The target was the carrier domain of the nonribosomal peptide synthetase SidC from Aspergillus fumigatus.

Target sequence: SATETKIRDLTATFCGLDVVNVSKGTSFISLGIDSVTAIQFARKLRELQFEIVPSDIMRFPCVGALAEHVDERS

Starting antibody Fv, numbered sequentially along each chain: VH: EVQLVQSGAEVKKPGSSVKVSCKASGYTFTNDFMHWVRQAPGQGLEWIGEIFLDSDKTNYNQKFKDRATLTVDKSTSTAYMELSSLRSEDTAVYYCARERVDIRTSTLEVIWGQGTLVTVSS VL: DIQMTQSPSSVSASVGDRVTITCKASQGILIYLAWYQQKPGKSPKLLIYAGGRLASGVPSRFSDSGSGTDFTLTISSLQPEDFATYFCQQLYDLTLTFGGGTKVEIK

This is the structural model for those sequences.
Amino acid sequence: SATETKIRDLTATFCGLDVVNVSKGTSFISLGIDSVTAIQFARKLRELQFEIVPSDIMRFPCVGALAEHVDERS
Amino acid sequence: EVQLVQSGAEVKKPGSSVKVSCKASGYTFTNDFMHWVRQAPGQGLEWIGEIFLDSDKTNYNQKFKDRATLTVDKSTSTAYMELSSLRSEDTAVYYCARERVDIRTSTLEVIWGQGTLVTVSS
Amino acid sequence: DIQMTQSPSSVSASVGDRVTITCKASQGILIYLAWYQQKPGKSPKLLIYAGGRLASGVPSRFSDSGSGTDFTLTISSLQPEDFATYFCQQLYDLTLTFGGGTKVEIK
């Protein structure tokens, strides 16, 4: 989806990875997005107008799951 | 080495506006954001808002959304905070602050400007 | 907004004392709390963040405990340079909020 593409691109940029290495099912934790880095990741999601708090990143722990959550709230 | 240097102190009359600058050195304004925070004399800290330095998108504390404007000039690596319709309770030290994480080490760093005193009196 | 309540508002202490400062959030924030030190005329300095991690250069006499809503900053043996005001800040919500501060004064 469009939301999925935006979050995937952000995840790749945030983690310093090529987007081809970030699938919709890849866990955020495996990419280095943990409790500390989630603080800033959540703020970067706000730049995309997604109002996500750090705990949401832990509850919806991959691009696909988070995008689905964002789309359900809109 | 990252430093944030703010403009000098200002004395303003009620009803006027103030624009505080925050110049960054030691890094490029890319893929990052800046916070603005104020502190009234003898009081705690109050968040005004944030600006995303690449996109110029802003988020404001609802208390300030009608009076505060955050901007950035990427060519000079300078962020600005403007507050309009000033009144005496706006007397405070205004800070810019930059928050970053290091993905490799999972560490948080916050760099603060030195602060800008804005005094509003008649 | 998440309200942050600090206590006490001030503490009188001597060098070598153990000092504790509490911070209470109006709702659960998990581990997403930071502690700052601020000396007169200076900008805040980050001490501790996100589950007790020490910021770079911060001595080990500073620690915190707690999660959820109730947090405690501890200075295990107060030094002359520790006389300052301390603030907590939640890192959880989109709108950042701070505690009212605790001034640690020489006895």

All structures and effects on binding described here were computed predictions, not measurements.

Relative to the starting template, VL Y32F made the antibody a poorer predicted binder. In CDR-L1, Tyr32 had rested against target Ser35, Ile39 and Pro54 and formed a hydrogen bond to the Ser35 backbone. Phenylalanine preserved the packing but lacked the hydroxyl for that bond. This probably contributed to the loss, although contacts also shifted elsewhere.

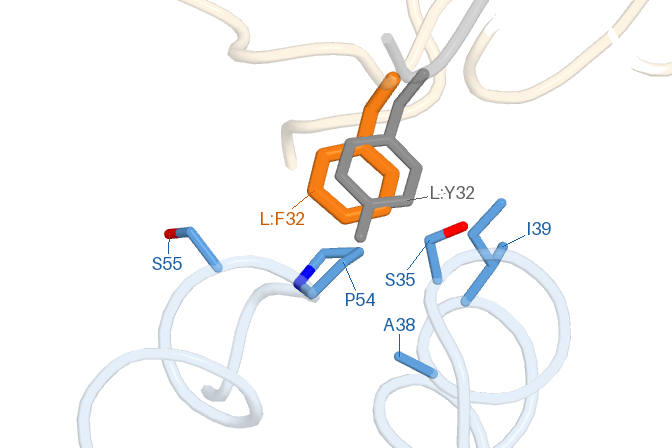
VL Y32F is shown with the old side chain in gray, the new one in orange, and target residues including Ser35, Ile39 and Pro54 in blue. Dashes in these pictures mark polar contacts in a single prediction; some don't hold up in repeat predictions, and the text doesn't count them.

The mutation VL L94Q was classed as affinity-reducing in the prediction. This CDR-L3 leucine had packed against target Arg46 and Glu51, whereas the more polar glutamine only grazed Arg46. The lost packing was a plausible cause, as was the disappearance of a hydrogen bond from VH Ser55 to target Glu47.

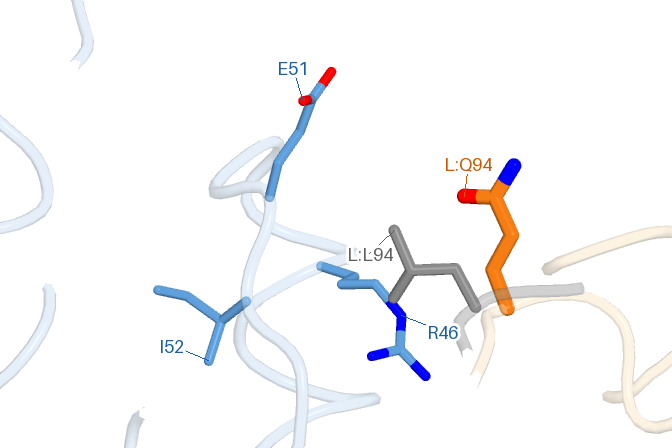
VL L94Q is shown beside target Arg46, Glu51 and Ile52.

The computed outcome of VH R100S was no real change in binding. Although it lay in CDR-H3, the residue made only glancing contact with target Gln40 as either arginine or serine, suggesting that the long, charged side chain contributed little. The template kept arginine.

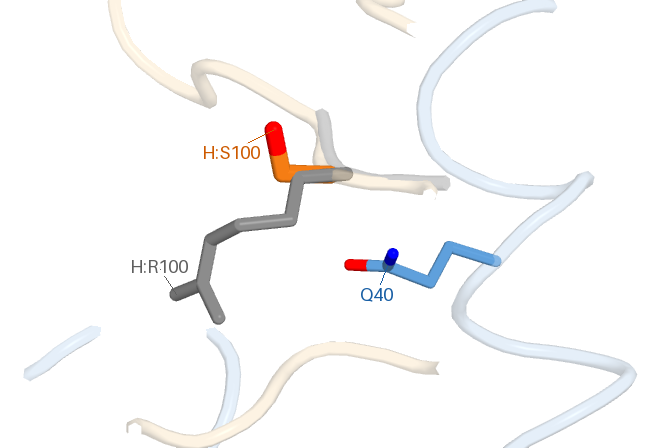
VH R100S is shown near target Gln40.

Compared with the template, the VH E50S candidate was predicted to bind less well. Glu50 in CDR-H2 had formed a salt bridge with target Arg43, but serine, short and uncharged, made no stable contact with the target. Arg43 also paired with VH Glu99, yet that second carboxylate was apparently not enough to compensate.

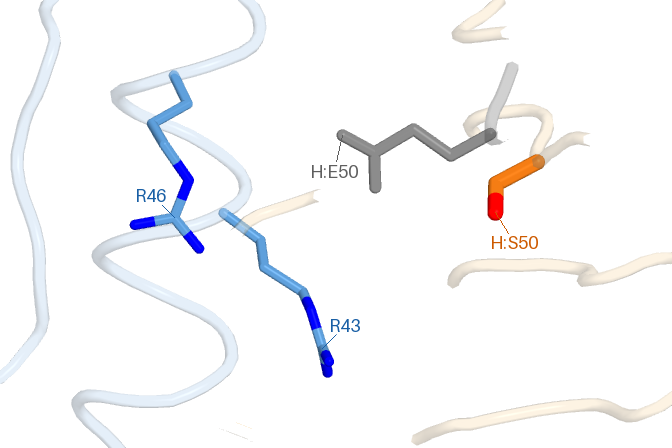
VH E50S is shown with target Arg43 and Arg46.

The prediction for VL L94D was affinity-reducing. Aspartate stayed against target Arg46 and formed a salt bridge with it, but gave up the leucine's contact with target Glu51. Hydrogen bonds from VH Val101 to target Gln40 and from VL Tyr92 to target Ser55 also disappeared. A new charge pair thus did not guarantee a better interface.

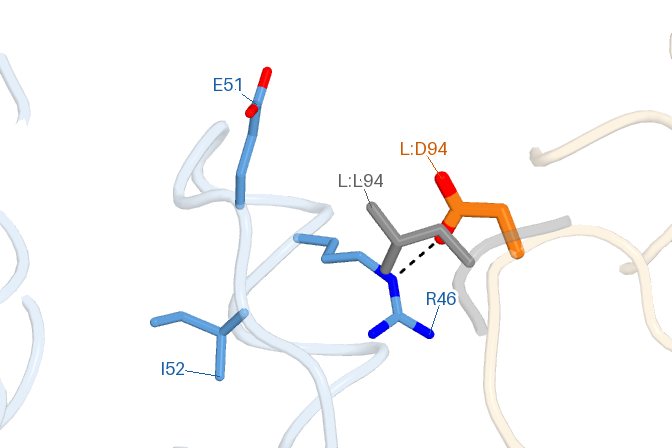
VL L94D is shown beside target Arg46, Glu51 and Ile52.

The outcome of VH F52D was a predicted gain in binding. In CDR-H2, phenylalanine had lain against target Arg43, Arg46 and Glu47. Aspartate instead formed a salt bridge with target Lys44 while remaining in contact with Glu47. A carboxylate probably suited this largely basic stretch of helix better than an aromatic ring, despite the like charge of Glu47 nearby. This candidate became the template.

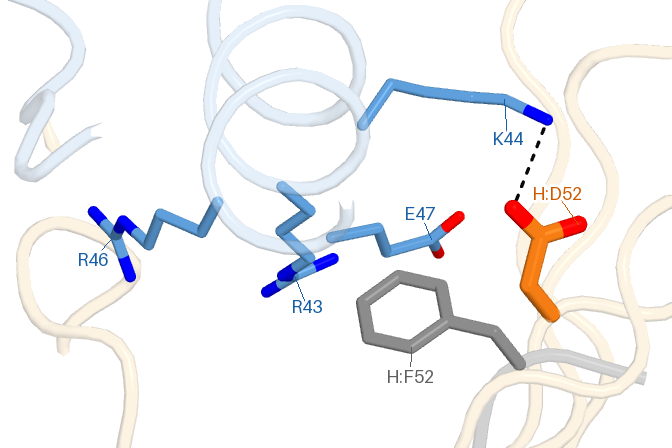
VH F52D is shown with target Arg43, Lys44, Arg46 and Glu47.

Relative to the new template, VL L94K made the antibody a better predicted binder. Lysine lay against target Arg46, just as leucine did in this background, and VH Glu99 gained a hydrogen bond to target Gln40. The local contacts did not explain why a positive side chain beside arginine helped where glutamine and aspartate, tested on the earlier template, had hurt. The mutation was carried forward alongside VH F52D.

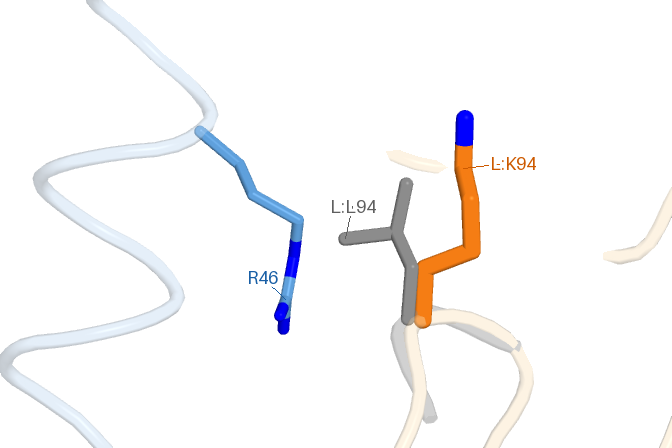
VL L94K is shown beside target Arg46.

The mutation VH E109T was predicted to be affinity-neutral. Neither glutamate nor threonine at this CDR-H3 position touched the target consistently, so removing the charge presumably cost the interface nothing. The template was unchanged.

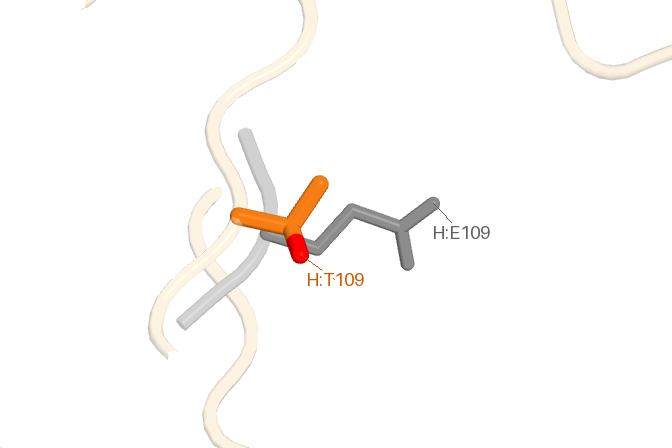
VH E109T is shown with no target residue close enough to be drawn.

For VH R100K, the modelled outcome was essentially unchanged binding. Lysine retained the positive charge and, like arginine, merely brushed target Gln40. Together with the serine candidate, this suggested that neither charge nor length mattered much here. Arginine again stayed.

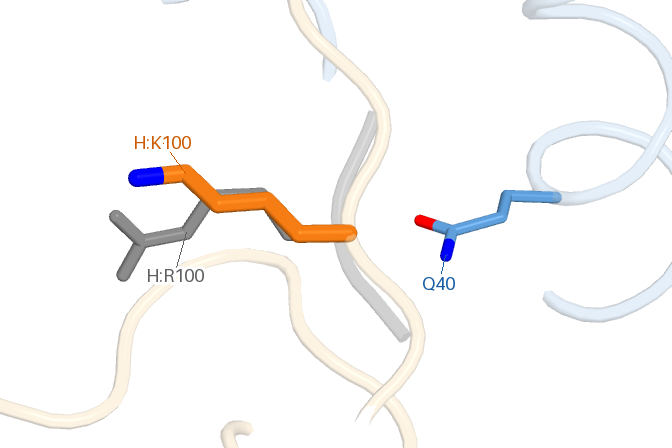
VH R100K is shown near target Gln40.

Set against the template, VL L30H gave a stronger binder in the prediction. Histidine kept the contact that this CDR-L1 leucine had made with target Ser55, and VL Tyr92 now packed against the same serine. A polar ring may have been a better neighbour for the serine hydroxyl, or may have helped to seat the tyrosine. The mutation joined the template.

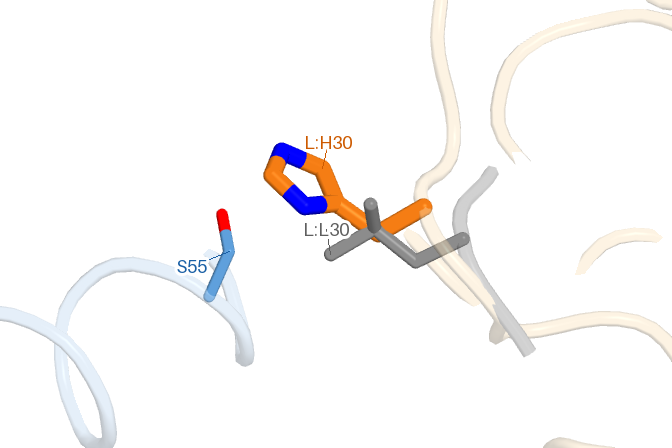
VL L30H is shown beside target Ser55.

The VH D32Q candidate was classed as neutral for predicted affinity. Both aspartate and glutamine at this CDR-H1 position only skimmed target Gln40. The adjacent VH Asn31 acquired a hydrogen bond to the backbone of target Phe14, but with no evident benefit, and the mutation was not retained.

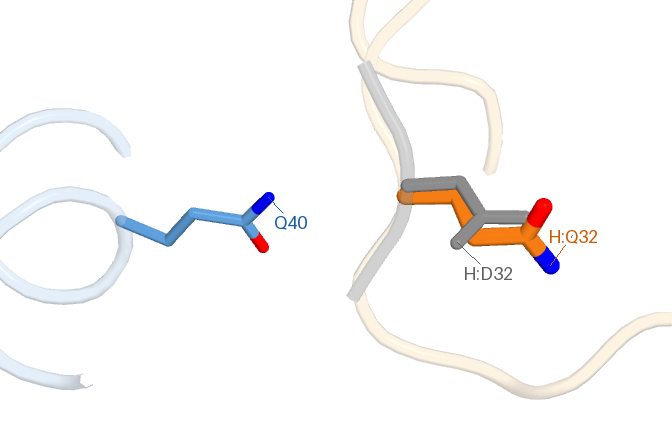
VH D32Q is shown near target Gln40.

The result of VH H35K was a predicted loss of binding. His35 in CDR-H1 had lightly touched target Arg43, while lysine held no steady contact. Elsewhere, some contacts were gained, but VL Tyr92 no longer packed against target Ser55. One possible explanation was that a positive charge near Arg43 competed for its acidic partners. Histidine remained in the template.

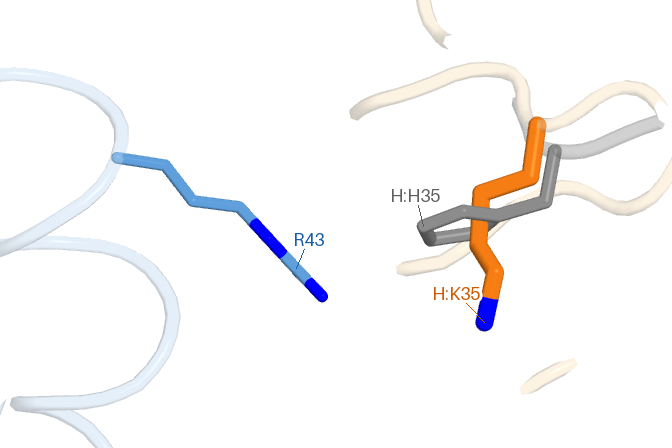
VH H35K is shown near target Arg43.

Relative to the template, VH V101Q yielded an equivalent predicted binder. Glutamine preserved this CDR-H3 valine's packing against target Thr37 and Gln40 and added a hydrogen bond to Gln40. However, VH Glu99 lost its backbone hydrogen bond with the same residue, so the changes may have cancelled. Valine was kept.

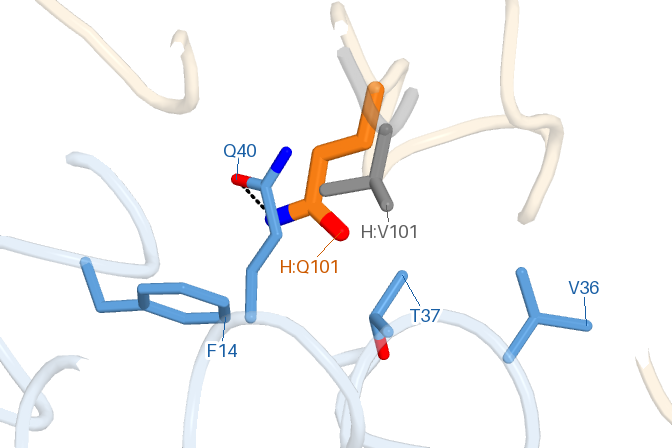
VH V101Q is shown with target Phe14, Val36, Thr37 and Gln40.

The prediction placed VH K57Y in the affinity-neutral class. In CDR-H2, tyrosine rested against target Glu47 as lysine had, and added a hydrogen bond to target Gln49. Such a bond must compete with water, which may be why it brought no clear advantage. The template kept lysine.

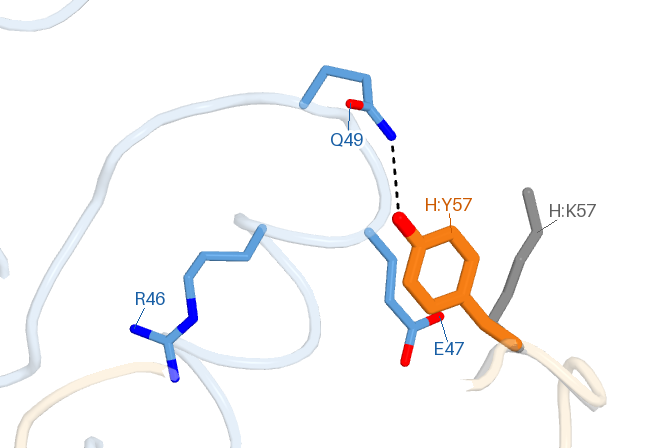
VH K57Y is shown with target Arg46, Glu47 and Gln49.

The outcome of VL D93R was a large predicted loss of binding. Asp93 in CDR-L3 had made only marginal contact with target Arg46, and the arginine candidate could not be placed reliably on the target, so contacts could not explain the result. Reversing a charge near target Arg43 and Arg46, and next to VL Lys94, may have caused repulsion. The mutation was discarded.

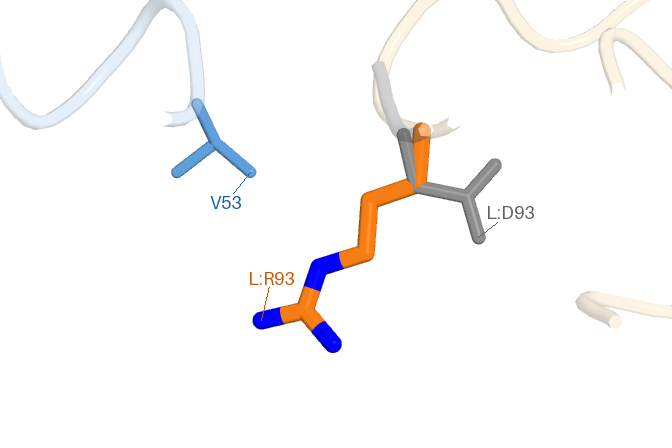
VL D93R is shown laid onto the template's pose, near target Val53.

The best design combined VH F52D with VL L30H/L94K and was predicted to bind far better than the starting antibody.

Final sequence: VH: EVQLVQSGAEVKKPGSSVKVSCKASGYTFTNDFMHWVRQAPGQGLEWIGEIDLDSDKTNYNQKFKDRATLTVDKSTSTAYMELSSLRSEDTAVYYCARERVDIRTSTLEVIWGQGTLVTVSS VL: DIQMTQSPSSVSASVGDRVTITCKASQGIHIYLAWYQQKPGKSPKLLIYAGGRLASGVPSRFSDSGSGTDFTLTISSLQPEDFATYFCQQLYDKTLTFGGGTKVEIK

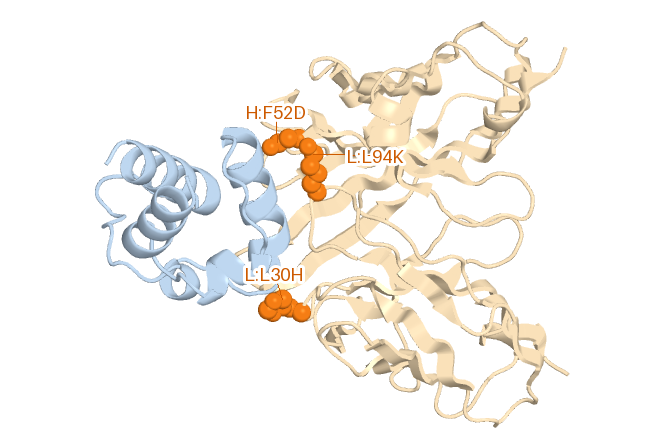
The final complex is shown with the target in pale blue, the antibody in pale orange, and the side chains of VH F52D and VL L30H/L94K as orange spheres.

Overall, the predictions favored acidic side chains facing the target's basic helix. VH Glu50 and Glu99 paired with target Arg43, and VH Asp52 and Asp54 with target Lys44, while the ring of VH Phe33 lay against both basic residues and Gln40. Hydrophobic and aromatic side chains covered the neighbouring surface: VH Val101 and Ile103 at target Thr37, VL Tyr49 at target Val36, and VL Tyr32 and Leu91 at target Ile39. Around target Ser55, the favored arrangement used the polar rings of VL His30 and Tyr92. Lysine was preferred at VL position 94, although it was not among the firm contacts of the final model.

The predictions argued against removing the carboxylate of VH Glu50, placing lysine at VH position 35, using glutamine or aspartate at VL position 94 and, above all, replacing VL Asp93 with arginine. They also favored tyrosine over phenylalanine at VL position 32, even though its hydrogen bond did not persist in the final complex. VH positions 32, 57, 100, 101 and 109 tolerated the mutations tried, and an extra hydrogen bond or salt bridge was not in itself a reliable sign of better predicted binding.